# Reading a nanobody interface, swap by swap

How can a nanobody grip a surface that mixes greasy side chains, charges and exposed backbone? Covering hydrocarbon is favorable, but every polar group buried along the way needs a partner to replace the water it loses. Here the surface belongs to immunity protein 35 of a polymorphic toxin system from Oxalobacteraceae.

Target sequence: MMISADAAQAMILQFCEGDTQSPRYVKHAIQCCILSERGDYWIIRANSEAYVVHGRSEHCYVGVNAFLLDVLSGKIETVVSGNRVSHYLQDKYDVRDAAGQAYVLEPAFERSDKAAVVRLRQTLACRLPHALALLSPEHRSWLTGQRRVMQWAQRELMANGVATEVMLRPGPGGALHIPEQIWHWDLLLAELKRLPGLV

Starting nanobody: QVQLQESGGGLVQPGGSLRLSCAASGFTFSGYSMRWYRQAPGEEREFVAFISMSGGYTNYADSVKGRFTISRDNGKNTLYLQMNSLKPEDTAVYFCVADDVLDPPSWGQGTQVTVSS

All structures and outcomes here come from computer prediction, with nothing measured at the bench. Residues are numbered sequentially along each chain, without an antibody numbering scheme. Swaps are always in the binder, and each variant is built on and compared with the running best, initially the starting nanobody.

## S33A, F50Y, N59Q, D103E

Q: What happens when these swaps alter all three binding loops, CDR1 to CDR3?

A: Predicted affinity is lower, and the starting design stays. Binder Ser33 normally hydrogen-bonds to the backbone of target Gln31, and alanine lacks its hydroxyl. Binder Phe50 and Asn59 meet target Val53, while Asp103 is peripheral. With no reliable pose for the variant, the cause remains open.

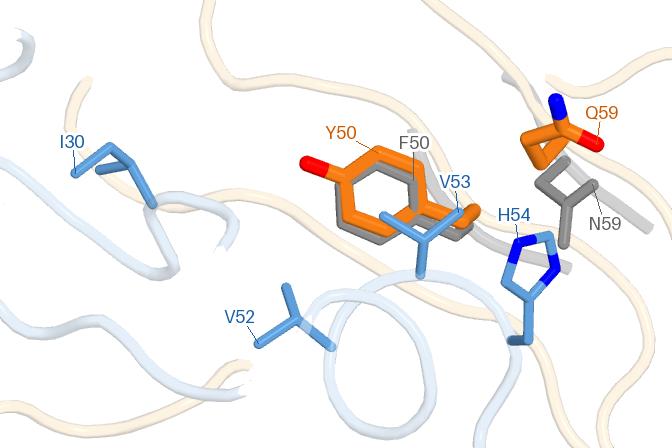
F50Y and N59Q near target Val52, Val53 and His54, with old side chains gray, new ones orange and target residues blue. Here and below, any dashes link polar atoms that lie close in one sampled model; only those that persist from model to model count as bonds in the text.

## G31S, S33T, M53I, V101L

Q: Does this set of modest changes in shape help?

A: No, predicted affinity falls, and the set is dropped. Binder Gly31 and Ser33 ordinarily pair with a target strand, and Met53 and Val101 both rest on its Cys32. Altered branching might crowd that fit, but the variant's placement is uncertain.

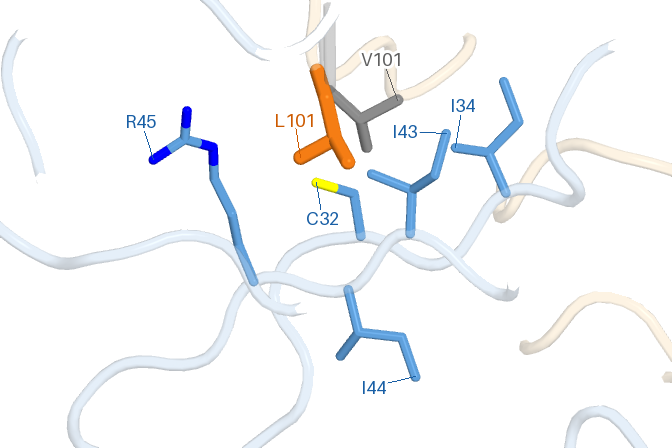
V101L beside target Cys32, Ile34, Ile43 and Arg45.

## Y32T, S33R

Q: How does CDR1 take a smaller residue beside a larger one?

A: The pair lowers predicted affinity and is discarded. It removes the binder ring lying on target Cys32 and puts a long cation where serine meets target Gln31. Either could hurt, and no dependable pose emerges.

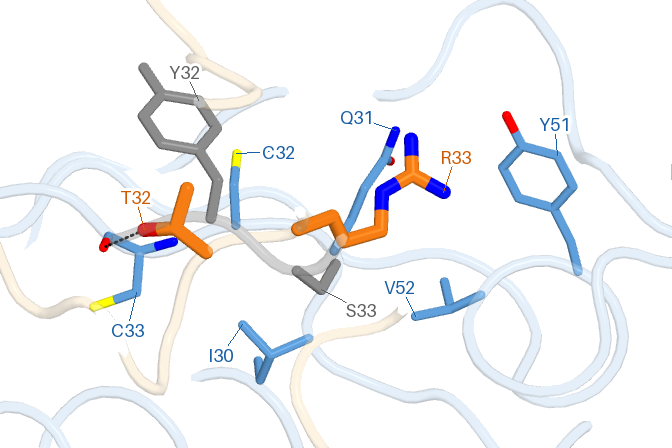
S33R and Y32T near target Gln31, Cys32 and Cys33.

## Y57R, L102Y

Q: What follows from losing a tyrosine in CDR2 and gaining one in CDR3?

A: Predicted affinity is much higher, making this the running best. Binder Arg57 keeps the contact with target Val53 and adds a salt bridge to target Glu49. Binder Tyr102 covers target Val85 and Ser86, as leucine did, but also reaches Ile34 and Ile43. Both charge pairing and wider hydrophobic cover plausibly contribute.

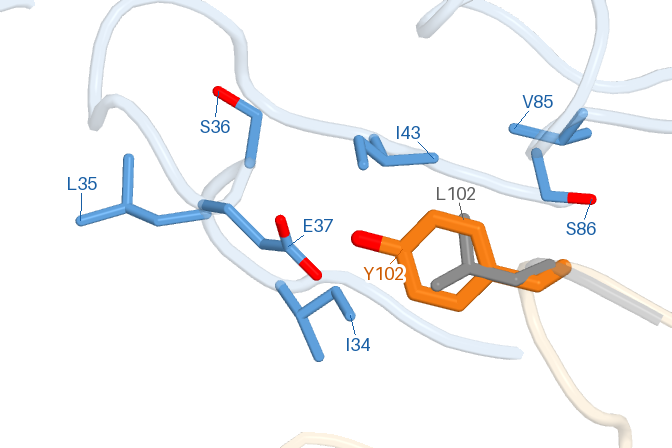
L102Y among target Ile34, Ile43, Val85 and Ser86.

## F50M, Y102H

Q: Can methionine and histidine stand in for these rings?

A: Together they give far lower predicted affinity, so both rings stay. Binder Phe50 lies on target Val52 and Val53. Methionine is floppier, and histidine is smaller and more polar than Tyr102, so packing may suffer, though the pose is unresolved.

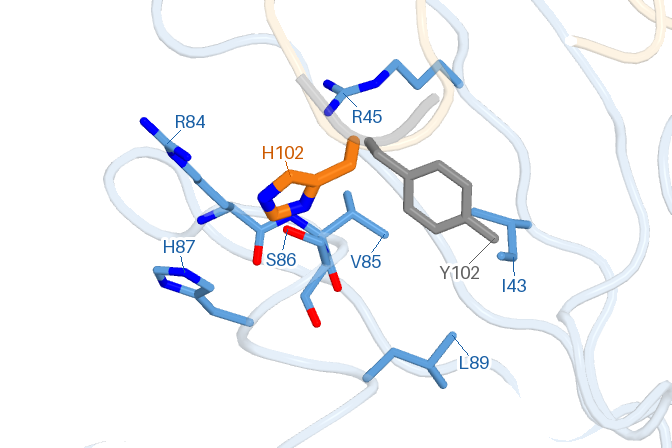
Y102H, laid onto the earlier design's pose, near target Ile43, Val85 and Ser86.

## Y32S, S33T, D99H, D103E

Q: What comes of reworking CDR1 and CDR3 together?

A: Predicted affinity rises, and all four swaps carry forward. Binder Thr33 preserves the hydrogen bonds to target Gln31 and adds packing, while His99 leans on Gln31 without aspartate's hydrogen bond. Binder Ser32 gives up tyrosine's packing on target Cys32 and Ile34, but binder Thr28 now reaches Ile34. Binder Glu103 stays peripheral, and Asp100 loses its backbone bond to target Arg45. These trades do not clearly explain the gain.

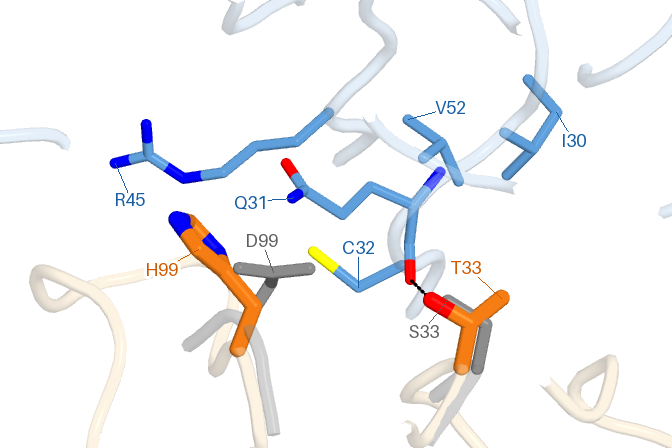
S33T and D99H around target Gln31 and Cys32.

## T33V, F50I, M53A

Q: Do purely aliphatic side chains suit these CDR1 and CDR2 positions?

A: This combination has much lower predicted affinity and is set aside. Valine lacks binder Thr33's hydroxyl, isoleucine lacks Phe50's flat face, and alanine cannot match Met53's reach across target Ile30, Cys32 and Cys33. All are possible causes, since the pose is uncertain.

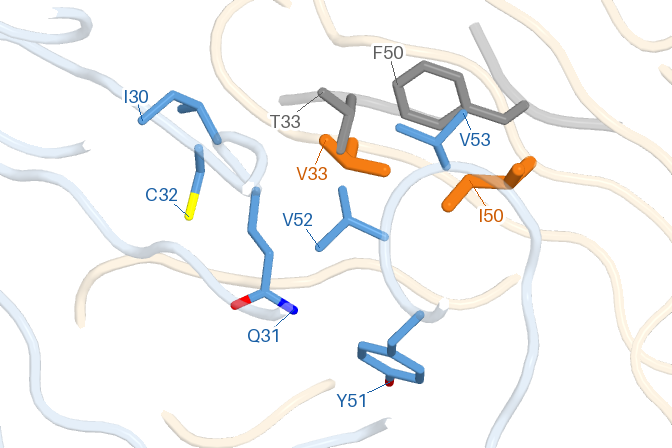
T33V and F50I near target Gln31, Val52 and Val53.

## F50I, V101M, Y102K

Q: What if isoleucine at 50 accompanies two flexible CDR3 side chains?

A: Predicted affinity drops sharply, leaving the running best unchanged. Binder Val101 and Tyr102 normally cover target Ile34 and Ile43. Lysine brings charge to that greasy patch, near target Arg45, but without a trustworthy pose repulsion is only a guess.

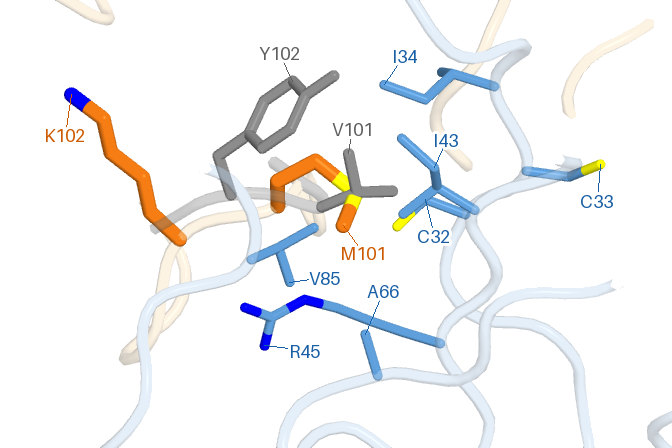
V101M and Y102K near target Ile34, Ile43, Arg45 and Val85.

## M53G, N59D

Q: How does CDR2 respond to one side chain fewer and one acid more?

A: With far lower predicted affinity, so neither swap is kept. Binder Gly53 loses all of methionine's packing on target Ile30, Cys32 and Cys33. Binder Asp59 still bonds to target His54 but, lacking an amide donor, no longer to the Val53 backbone. Binder Arg57 also ends up near target Lys27, a like charge.

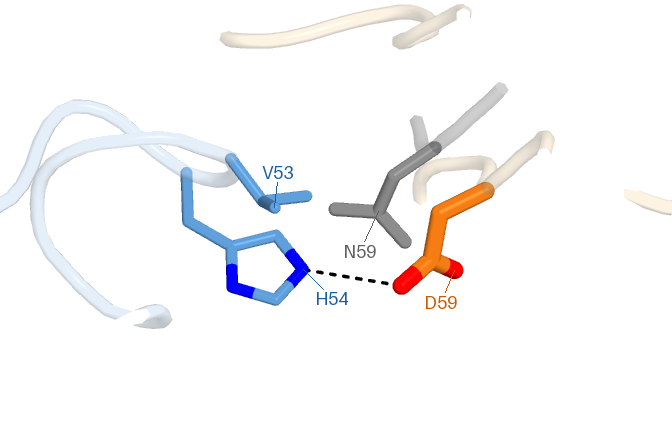
N59D beside target Val53 and His54.

## F50Y, R57Y

Q: What do two tyrosines do in CDR2?

A: Predicted affinity is about the same, and the running best stands. Binder Tyr50 covers target Val52 and Val53 as phenylalanine does. Binder Tyr57 keeps Val53 but forfeits the bridge to target Glu49, suggesting that the bridge is dispensable here, unless Tyr50 compensates.

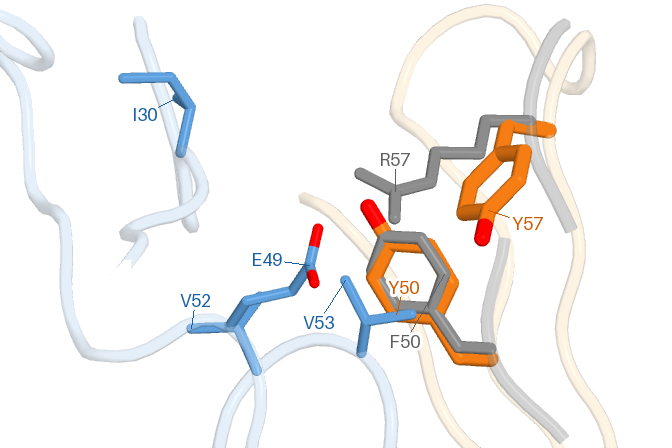
F50Y and R57Y near target Glu49, Val52 and Val53.

## G31L, V101T

Q: How does added bulk in CDR1 combine with added polarity in CDR3?

A: Predicted affinity is much lower, and the pair is rejected. Leucine might disturb binder Gly31's backbone bond to target Cys33, while threonine brings a hydroxyl to valine's greasy seat on target Cys32, Ile34 and Ile43. The modelled pose is too doubtful to say which matters.

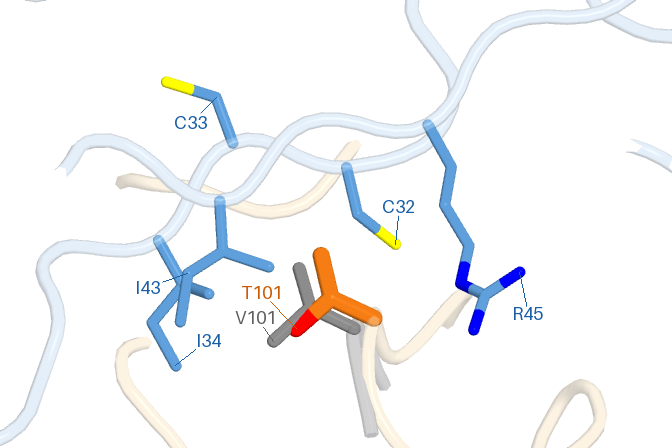
V101T beside target Cys32, Ile34 and Ile43.

## G31L, R35F, R57S, E103D

Q: What if leucine at 31 comes with two arginines replaced and an acid shortened?

A: A steep fall in predicted affinity rules this variant out. Phenylalanine cannot supply binder Arg35's hydrogen bond to the target Val52 backbone, and Ser57 cannot form a salt bridge. No reliable pose emerges to separate these losses from the leucine's effect.

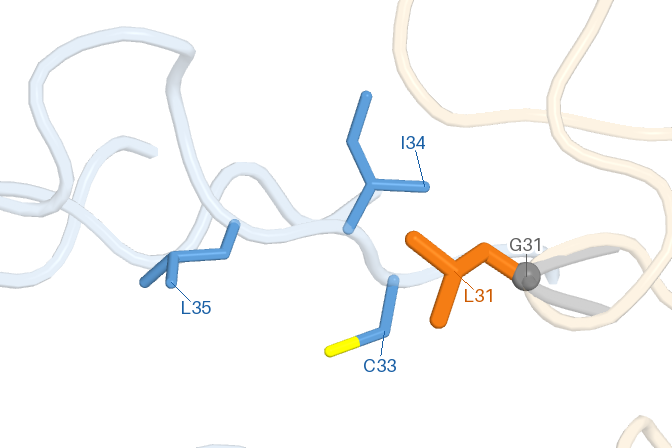
G31L, laid onto the earlier design's pose, near target Cys33, Ile34 and Leu35.

## F50W, H99Y

Q: Do larger rings in CDR2 and CDR3 make a difference?

A: Predicted affinity is essentially unchanged, so neither is adopted. Binder Trp50 trades packing on target Val52 for a bond to its backbone. Binder Tyr99 extends from target Gln31 to Cys32 and Tyr51, hydrogen-bonding to the latter. Binder Arg57 loses its hold on target Glu49 and Val53, perhaps cancelling the gains.

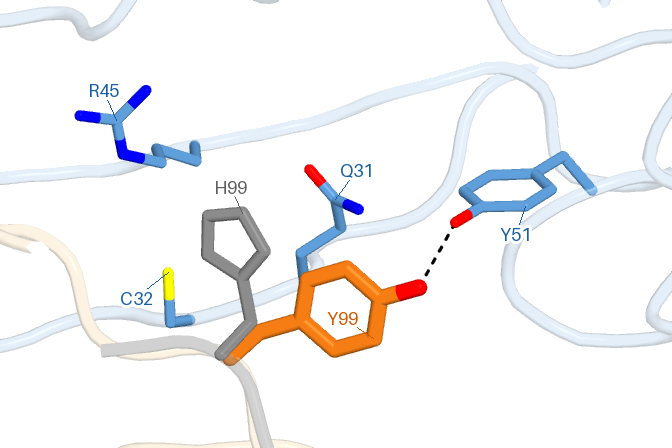
H99Y among target Gln31, Cys32 and Tyr51.

## M53L, H99N, V101W

Q: How does tryptophan at 101 fare alongside two other swaps?

A: The trio has far lower predicted affinity and goes no further. Binder Leu53 retains only target Cys33, and Asn99 merely grazes target Gln31. Binder Trp101 loses target Cys32 and the backbone bond to Arg45, and its bulk may be why binder Tyr102 leaves target Ile43 and Val85.

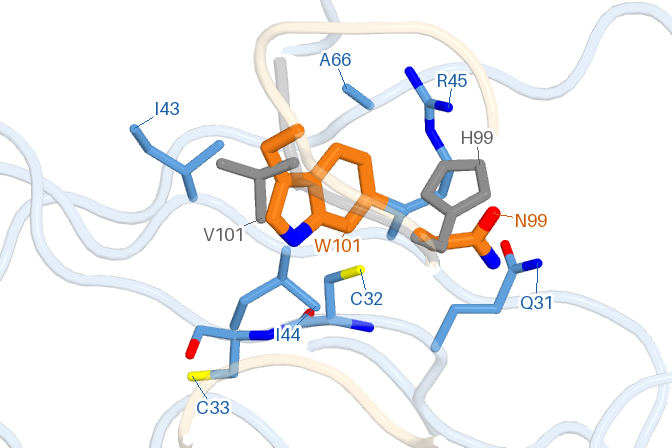
V101W and H99N near target Gln31, Cys32, Ile43 and Arg45.

## N59S, V101Y, Y102E

Q: What if CDR3's tyrosine moves back one place, an acid follows it, and position 59 shrinks?

A: Predicted affinity is higher, giving a new running best. Binder Tyr101 covers target Ile34, Ile43 and Val85, apparently taking over from Tyr102. Binder Glu102 hydrogen-bonds to target Ser86 and the backbone of Val85 and Ser86, at the start of a helix, where acids are often welcome. Binder Glu103 gains a salt bridge to target Arg45. Binder Ser59 keeps its bond to the target Val53 backbone but loses His54.

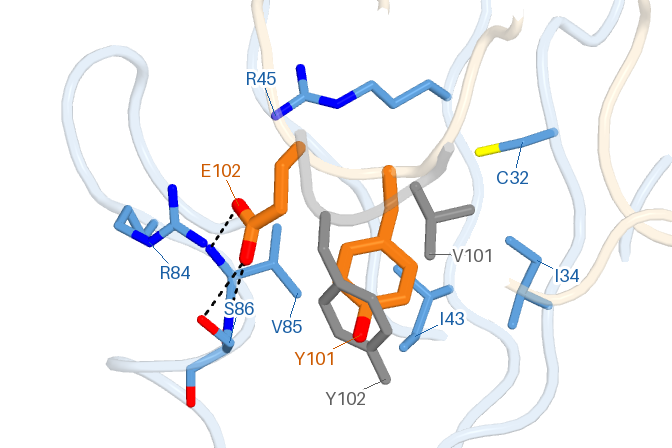
V101Y and Y102E near target Ile34, Ile43, Val85 and Ser86.

## R57H, E102R

Q: What happens when CDR2 loses an arginine and CDR3 gains one?

A: Predicted affinity is much lower, and both are discarded. Binder Arg102 loses glutamate's packing and hydrogen bonds along target Arg84 to Ser86, and binder His57 loses the Glu49 bridge. Since earlier variants tolerate losing that bridge, the charge reversal is the likelier cause.

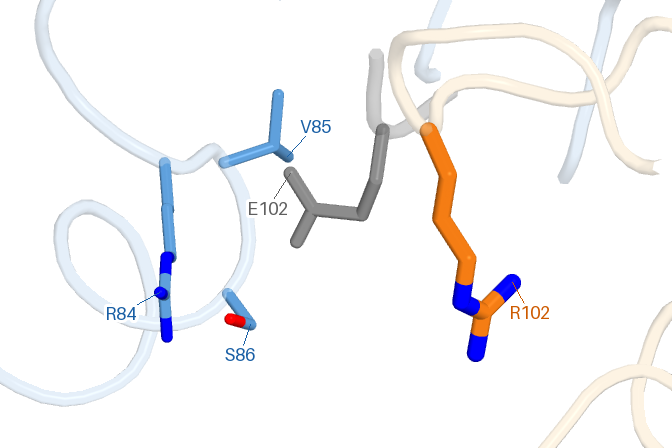
E102R beside target Arg84, Val85 and Ser86.

## F50L, D100F, Y101R

Q: What results from leucine at 50, a ring at 100 and a cation at 101?

A: Predicted affinity falls a long way, so the running best holds. Binder Asp100 has little target contact to lose, but two packing rings go, and Arg101 brings charge toward the target's isoleucines and Arg45. The pose is uncertain, so blame is tentative.

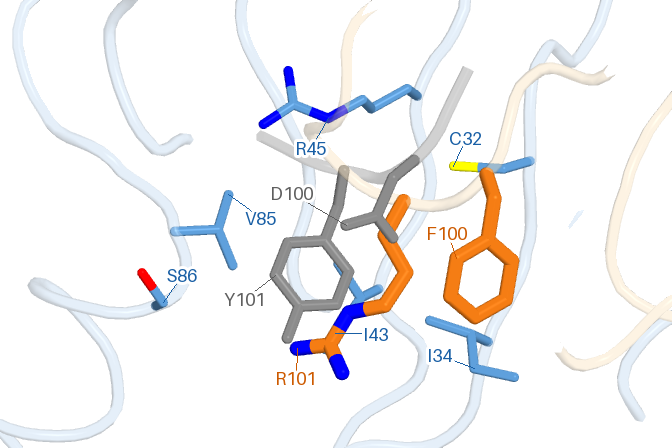
Y101R and D100F near target Ile34, Ile43 and Arg45.

## The overall best

The best design carries Y32S, S33T, Y57R, N59S, D99H, V101Y, L102E and D103E. Its modelled interface is confident, and its predicted affinity is far higher than at the start.

Final nanobody: QVQLQESGGGLVQPGGSLRLSCAASGFTFSGSTMRWYRQAPGEEREFVAFISMSGGRTSYADSVKGRFTISRDNGKNTLYLQMNSLKPEDTAVYFCVAHDYEEPPSWGQGTQVTVSS

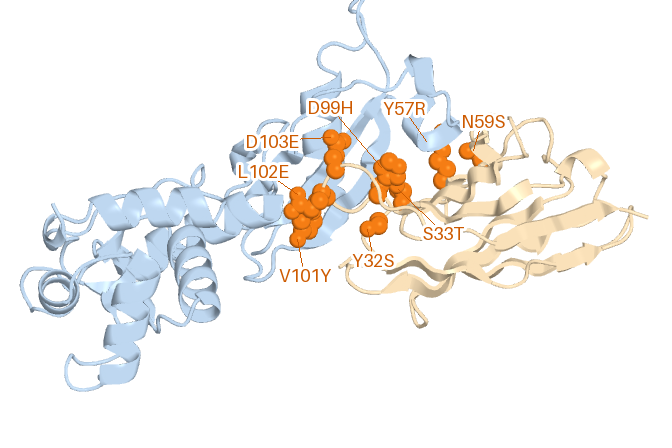
The final complex, with the target pale blue, the binder pale orange and side chains that differ from the start as orange spheres.

## What this target wants

No swap is tested alone, so these preferences are inferences. Along the target strand from Ile30 to Cys33, the predictions favor backbone pairing by binder Gly31 and Thr33, with Met53's long side chain packing alongside. Around target Val52 and Val53, they favor an aromatic ring at binder position 50 and hydrogen-bond donors at 35 and 59. Binder Arg57 pairs with target Glu49, though its salt bridge appears optional.

In CDR3, the predictions favor a ring at 99 against target Gln31 and a tyrosine over target Ile34, Ile43 and Val85. With that tyrosine at 101, glutamates at 102 and 103 suit target Ser86 and Arg45. They disfavor variants that enlarge binder Gly31, replace Met53, remove the ring at 50 or put positive charge at 101 or 102.